Nanobody swaps against 8-oxo-dGTP diphosphatase

The nanobody covered a surface of 8-oxo-dGTP diphosphatase formed mainly by strands and loops, where exposed aromatic rings lay among acidic and basic side chains. Its CDR3 ran along one strand, with CDR1, CDR2 and several framework residues touching the surroundings. All structures and outcomes here were computed, so any effect on binding is a prediction rather than a measurement.

Target sequence: MQKRDVALIILYDSEKRVLLQFRDAKTNILPLHWAFFGGAIEEGETADQAVRRECFEELDYHLKNPKLVLAQKFKEHGFEGTKYAYIEFCGDKSVLKLQEGQDWGWFKLSEIKGLKMAEHDKGVLKELEGKV

Starting nanobody: QVQLQESGGGLVQAGGSLRLSCAASGSGRSIAEMGWYRQAPGKQRELLASIYNEVGTDYADSVKDRFTISRDNAKNTVYLQINSLKPEDTAVYYCNSIVKRKNGDYDLYWGQGTQVTVSS

Predicted structure:
Amino acid sequence: MQKRDVALIILYDSEKRVLLQFRDAKTNILPLHWAFFGGAIEEGETADQAVRRECFEELDYHLKNPKLVLAQKFKEHGFEGTKYAYIEFCGDKSVLKLQEGQDWGWFKLSEIKGLKMAEHDKGVLKELEGKV
Amino acid sequence: QVQLQESGGGLVQAGGSLRLSCAASGSGRSIAEMGWYRQAPGKQRELLASIYNEVGTDYADSVKDRFTISRDNAKNTVYLQINSLKPEDTAVYYCNSIVKRKNGDYDLYWGQGTQVTVSS
Repeated sequence: MQKRDVALIILYDSEKRVLLQFRDAKTNILPLHWAFFGGAIEEGETADQAVRRECFEELDYHLKNPKLVLAQKFKEHGFEGTKYAYIEFCGDKSVLKLQEGQDWGWFKLSEIKGLKMAEHDKGVLKELEGKV
Repeated sequence: QVQLQESGGGLVQAGGSLRLSCAASGSGRSIAEMGWYRQAPGKQRELLASIYNEVGTDYADSVKDRFTISRDNAKNTVYLQINSLKPEDTAVYYCNSIVKRKNGDYDLYWGQGTQVTVSS
């Protein structure tokens, strides 16, 4: 079991929709699943530094005031560690540029049971109710 | 608005087969993904199979050797062939669709379900 901590980028809008990506068909882990943007926390990074770096790399967006709302242990697909979930309100969706994944878009939290996502990721989304 | 209508359920003996259909009607909008779920009494709804646009199909491990999803894009209809049925496959089978708006928001739609009952 390989250790990996992850910072998750959760942008939300005034209608309680959150931004998700559809993973590439060629990826080795959970291809063709809806997932959060984000990535591994690198050696020497804090979770805050990682979430800001990943958001710029994946969405060409500099987080303004990301808030850590959840830290949950996970074990899946040969990895274990902690997912650190950061939320930020995004009032202007036009500033975002998709630089990772096959597709992306905004989903109401009330619709998460109809999405093909990893079970741990569905758990994260459920914990966001009331926080966004 | 998209409306989904499932059909093809019924009573079948163990070892038998059924072909479920789900026709999408309403908006001419692009349907990005369609999927089949089931819910047995007292259990959570579980994803069985999905088909995303042209990139392909995915299956739950529990059914991947027995179930086949296919799609007729001209008719906006998705099918689920369910073979070698077992009593534990007894459930209400639902289809859903994921439809992308031009502004990047998604809407999810569910059908009303079709009952599959497998007798031993």

Residues are numbered sequentially along each chain, without an antibody numbering scheme. Every swap was made in the binder and compared with the current lead, initially the starting nanobody.

Round 1. Swapping glutamate 33 to glutamine in CDR1 gave a design superior by the score, which became the current lead. Both side chains hydrogen-bonded to the target's Trp34, and binder Ile98 now packed against that ring too. A neutral amide may suit this aromatic neighbourhood because it keeps the bond without the cost of partly burying a charge.

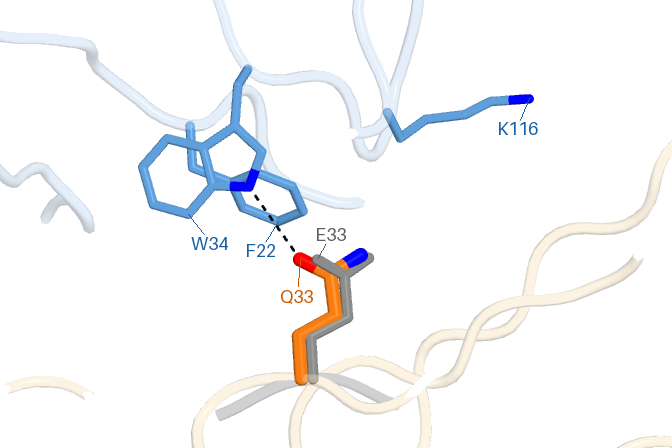
Glutamate 33 to glutamine near target Phe22, Trp34 and Lys116, with the old side chain gray, the new one orange and target residues blue. These views use one predicted model apiece and draw its polar contacts as dashes; the text goes by what most predictions agree on, which may be fewer bonds.

Round 2. Threonine 57 to serine, in CDR2, left the score essentially unchanged and was not kept. Either residue only grazed the target's Leu32, so the missing methyl group probably had little to contribute.

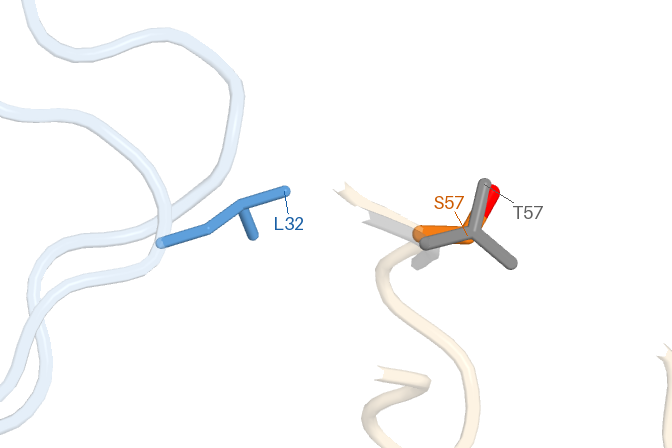
Threonine 57 to serine beside target Leu32.

Round 3. With tyrosine 52 changed to serine in CDR2, the design was far inferior by the score. The tyrosine had rested against the target's Phe22, whereas the serine variant could not be placed reliably on the target. Its contacts were therefore unknown, but the ring seemed to provide support that a short polar side chain could not.

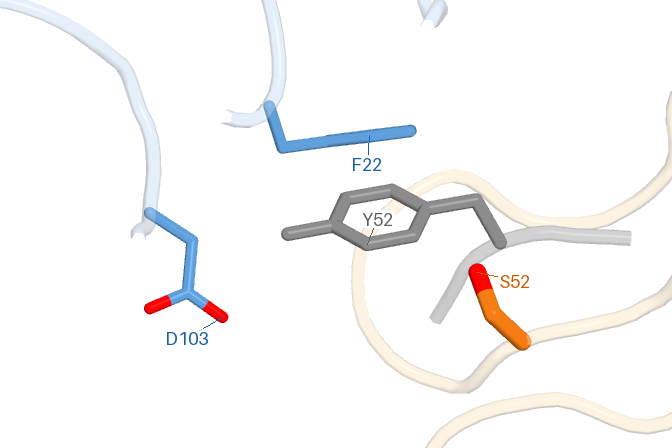
Tyrosine 52 to serine, shown with target Phe22 and Asp103.

Round 4. Two CDR3 swaps, glycine 104 to isoleucine and tyrosine 106 to tryptophan, together proved inferior by the score. Binder Ile104 added packing against target Trp104 and Trp106. The new tryptophan kept the backbone bonds and reached target Asp103 and Trp104, but lacked the tyrosine's contact with target Trp34. Binder Lys100 also lost its bond to the target's Trp104 backbone, and binder Asp105 its salt bridge to target Arg17. The added bulk may have displaced these neighbours, though neither swap could be blamed individually.

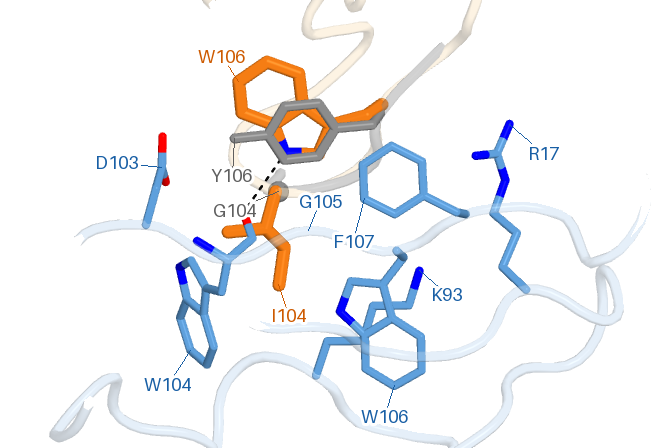
Glycine 104 to isoleucine and tyrosine 106 to tryptophan, with target Arg17, Lys93 and Asp103 through Phe107.

Round 5. Tyrosine 106 to asparagine, made alone, was also inferior by the score. Asparagine still touched target Gly105 and Phe107 and bonded to the backbone of target Trp106, but the packing against target Trp34 and the backbone bond to target Arg17 were gone. A small amide apparently could not fill the space between the target's rings.

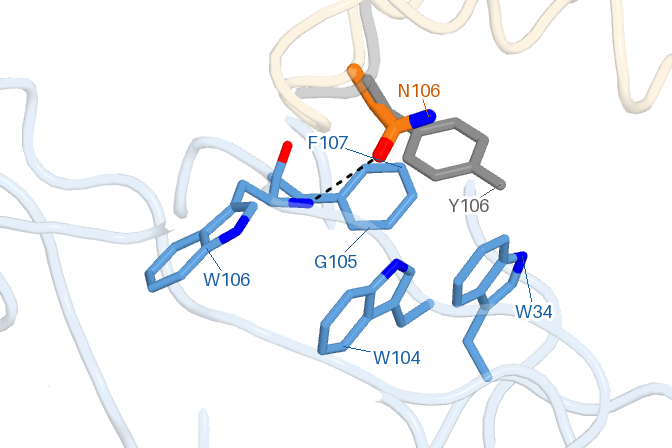
Asparagine in place of tyrosine 106, with target Trp34 and Trp104 through Phe107.

Round 6. Glycine 56 to aspartate in CDR2, combined with arginine 101 to glycine in CDR3, was superior by the score, and both swaps entered the current lead. Asp56 packed against target Leu32, where glycine had made no lasting contact. Removing binder Arg101 took a positive charge away from target Arg17, plausibly easing repulsion. Either change could have supplied the gain, which came despite binder Ile98 leaving target Trp34 and binder Lys100 losing its bond to the target's Trp104 backbone.

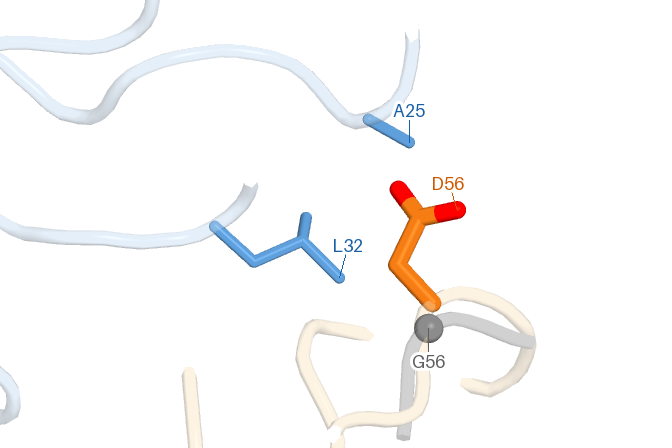
Glycine 56 to aspartate, shown with target Ala25 and Leu32.

Round 7. The score was about level after glycine 104 to leucine, so glycine stayed. The backbone bond to target Trp106 persisted, leucine packed against target Trp104, and binder Tyr106 gained contacts with that same residue. These additions brought no evident benefit. The tolerance of leucine hinted that tryptophan had been the costlier swap in round 4, although branched isoleucine might behave differently.

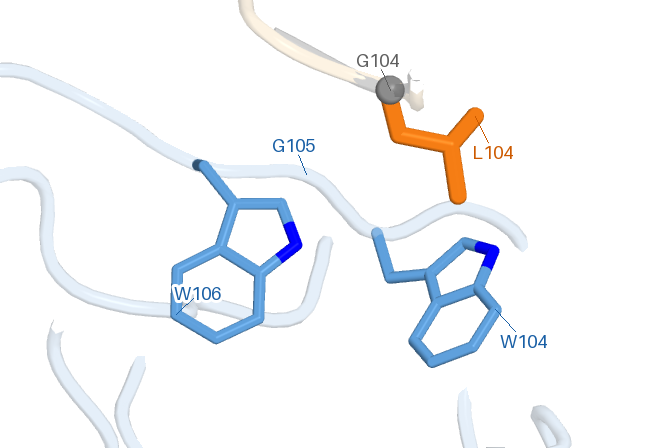
Glycine 104 to leucine alongside target Trp104, Gly105 and Trp106.

Round 8. Trimming leucine 108 to glycine in CDR3 made the design far inferior by the score. Leucine had packed against target Glu111 and Gly114, while glycine scarcely reached Glu111, and the nanobody shifted. Binder Gln33 traded its bond to target Trp34 for one to the Gly114 backbone. Binder Tyr52 met target Lys116, but framework Tyr37 and Leu47 lost their packing against target Gly114 and Lys116, respectively. The leucine seemed to help seat the whole binder.

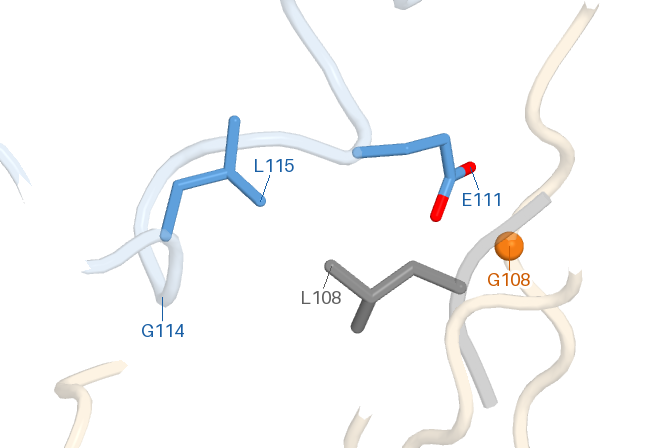
Leucine 108 to glycine, with target Glu111, Gly114 and Leu115.

Round 9. Glutamine 33 to valine and aspartate 56 to tyrosine came out far inferior by the score as a pair. Valine could not hydrogen-bond to target Trp34 and made no persistent contact, while Tyr56 touched target Ala25 as well as Leu32. The lost bond was a plausible cause, but a poorly accommodated tyrosine could not be excluded.

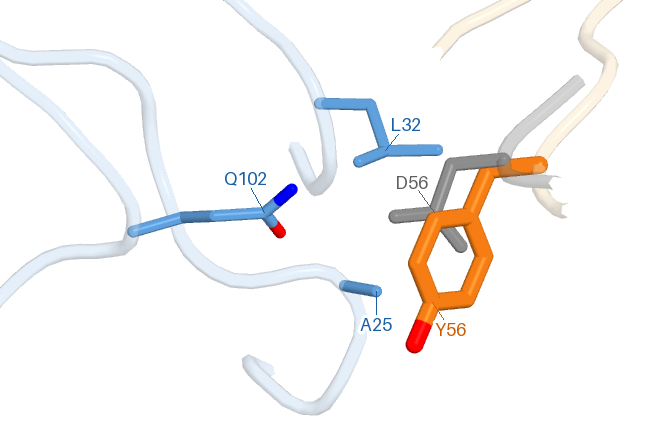
Aspartate 56 to tyrosine near target Ala25, Leu32 and Gln102.

Round 10. Asparagine 96 to threonine and leucine 108 to tyrosine, both in CDR3, yielded an inferior design by the score. The shorter threonine lost asparagine's hydrogen bond to the target's Gly114 backbone. Tyr108 bonded there instead and packed against target Gly114 and Leu115, but no longer against Glu111. Framework Trp110 lost contact with target Gly114, suggesting crowding around this loop, and new contacts between binder Tyr106 and target Trp104 did not compensate.

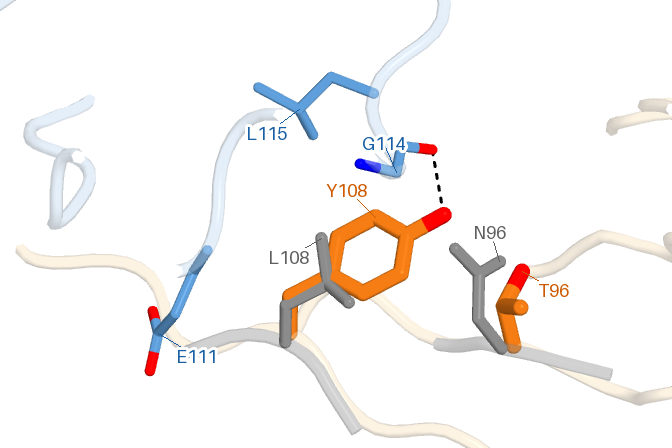
Asparagine 96 to threonine and leucine 108 to tyrosine, with target Glu111, Gly114 and Leu115.

Round 11. Isoleucine 98 to valine in CDR3 made no real difference to the score and was set aside. Valine kept the packing against target Phe107 but fell short of Leu115. Binder Leu108 gained contact with Phe107, perhaps offsetting the loss in this hydrophobic patch.

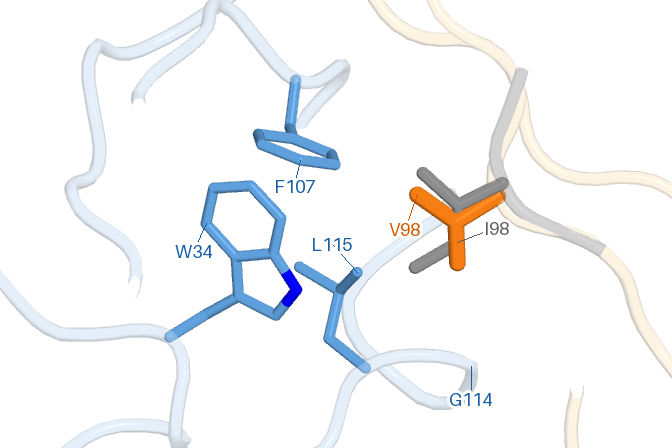
Isoleucine 98 to valine among target Trp34, Phe107, Gly114 and Leu115.

Round 12. On its own, leucine 108 to tyrosine was far inferior by the score. No dependable binding pose emerged to compare with leucine's fit against target Glu111 and Gly114. With glycine also disfavored, the site appeared to need a medium-sized side chain. The milder loss in round 10 might mean that Thr96 had left room for the ring.

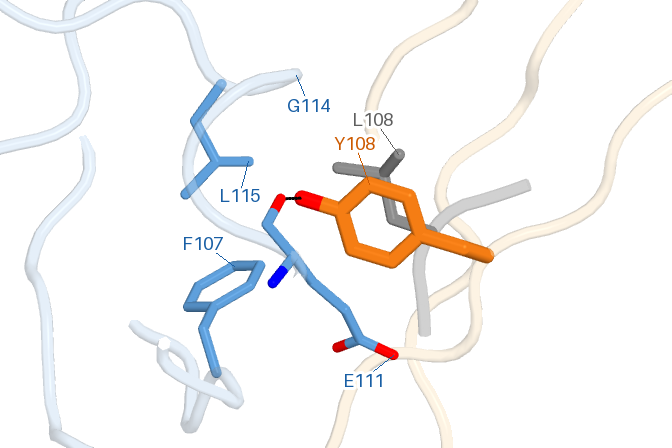
Leucine 108 to tyrosine, shown with target Phe107, Glu111, Gly114 and Leu115.

Round 13. Aspartate 105 to tyrosine in CDR3 scored much like the current lead and was not adopted. Aspartate had formed salt bridges with target Arg17 and Lys93 while lying near the target's acidic Asp13 and Glu15. Tyrosine hydrogen-bonded to target Asp13 and Lys93 and packed against Asp13, Glu15, Arg17 and Trp106. In this patch of mixed charge, lost attraction may have been balanced by relieved repulsion and added packing.

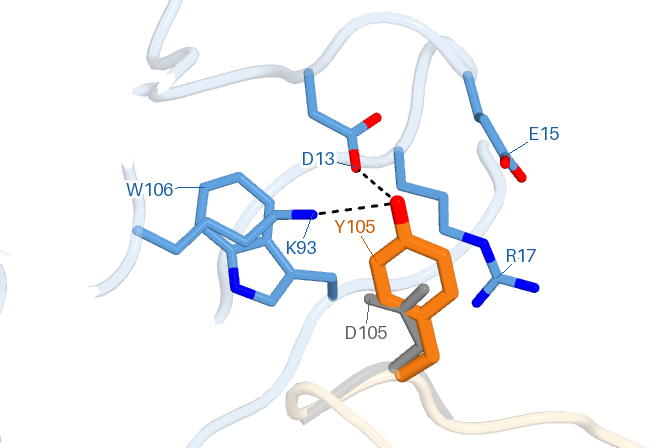
Aspartate 105 to tyrosine, with target Asp13, Glu15, Arg17, Lys93 and Trp106.

Round 14. Lysine 100 to arginine in CDR3 was superior by the score and was carried into the current lead. By this stage lysine only brushed target Asp103, whereas arginine formed a salt bridge, probably helped by its reach and broad guanidinium group. Binder Ile98 regained target Trp34, and binder Tyr106 added packing against target Asp103 and a bond to the Trp104 backbone.

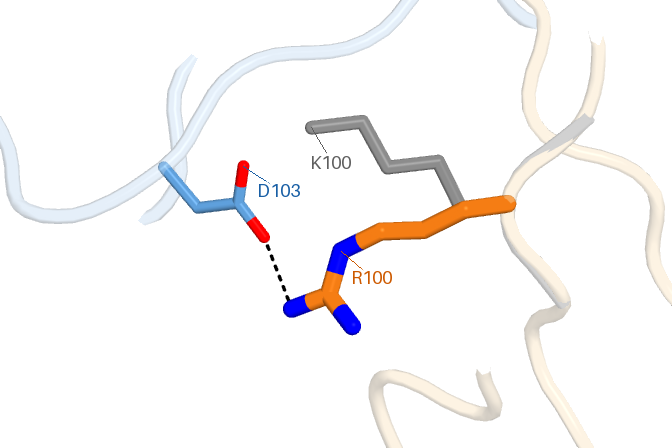
Lysine 100 to arginine beside target Asp103.

Round 15. Aspartate 105 to asparagine, together with tyrosine 106 to phenylalanine, left the score roughly where it was, and neither was retained. Asn105 gave up both salt bridges and the nearby like charges, but still touched target Arg17 and hydrogen-bonded to Lys93. Phe106 lost the contacts with target Asp103 and the bond to the Trp104 backbone, yet kept its packing against Trp34, Trp104, Gly105 and Phe107. Unless the swaps offset each other, the ring mattered more than its hydroxyl.

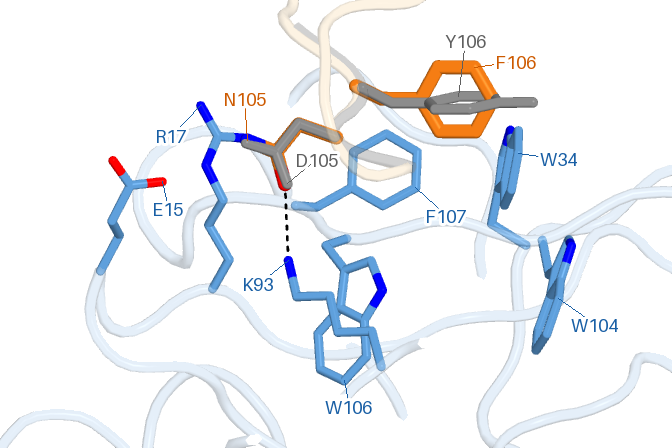
Aspartate 105 to asparagine and tyrosine 106 to phenylalanine, with target Glu15, Arg17, Trp34, Lys93, Trp104, Trp106 and Phe107.

Round 16. By the score, tyrosine 106 to aspartate was far inferior. Aspartate kept backbone bonds to target Arg17 and Trp106 but lost target Trp34, Asp103 and Trp104. Binder Gly104 also lost its backbone bond to target Trp106, although binder Asp56 gained a bond to target Gln102. Beyond removing the ring, the swap put a negative charge among aromatic residues and near target Asp103, which was probably costly.

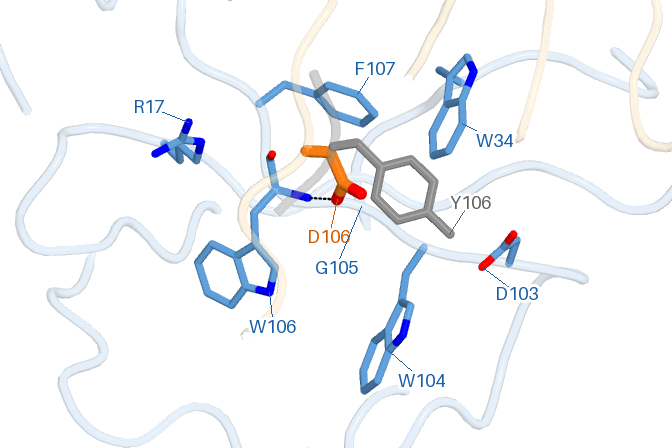
Tyrosine 106 to aspartate, with target Arg17, Trp34 and Asp103 through Phe107.

The best design was the lead from round 14, carrying glutamate 33 to glutamine, glycine 56 to aspartate, lysine 100 to arginine and arginine 101 to glycine. It was far superior to the start by the score, and its interface was predicted with confidence.

Final nanobody: QVQLQESGGGLVQAGGSLRLSCAASGSGRSIAQMGWYRQAPGKQRELLASIYNEVDTDYADSVKDRFTISRDNAKNTVYLQINSLKPEDTAVYYCNSIVRGKNGDYDLYWGQGTQVTVSS

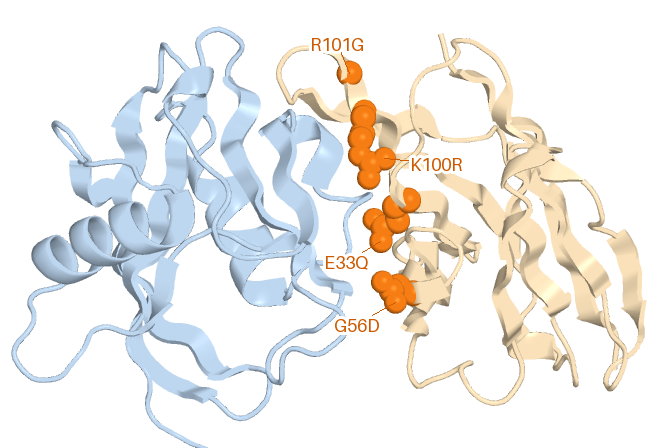
The final complex, with the target pale blue, the binder pale orange and side chains that differ from the start as orange spheres.

The predictions favored a binder whose CDR3 backbone paired with target Trp106 and whose position 106 held a tyrosine, or possibly a phenylalanine, against target Trp34 and Phe107. They also favored Tyr52 against target Phe22, a neutral Gln33 bonding to target Trp34, and Arg100 pairing with target Asp103. Around target Gly114, the preferred arrangement was a medium-sized hydrophobic Leu108 beside Asn96 and the framework aromatics. Asp56 and Gly101 were favored as a pair, while binder positions 57, 98, 104 and 105 tolerated the single swaps tried. The changes to avoid, by these predictions, were serine at 52, asparagine or aspartate at 106, glycine or tyrosine at 108, and the pairs Val33 with Tyr56 and Ile104 with Trp106.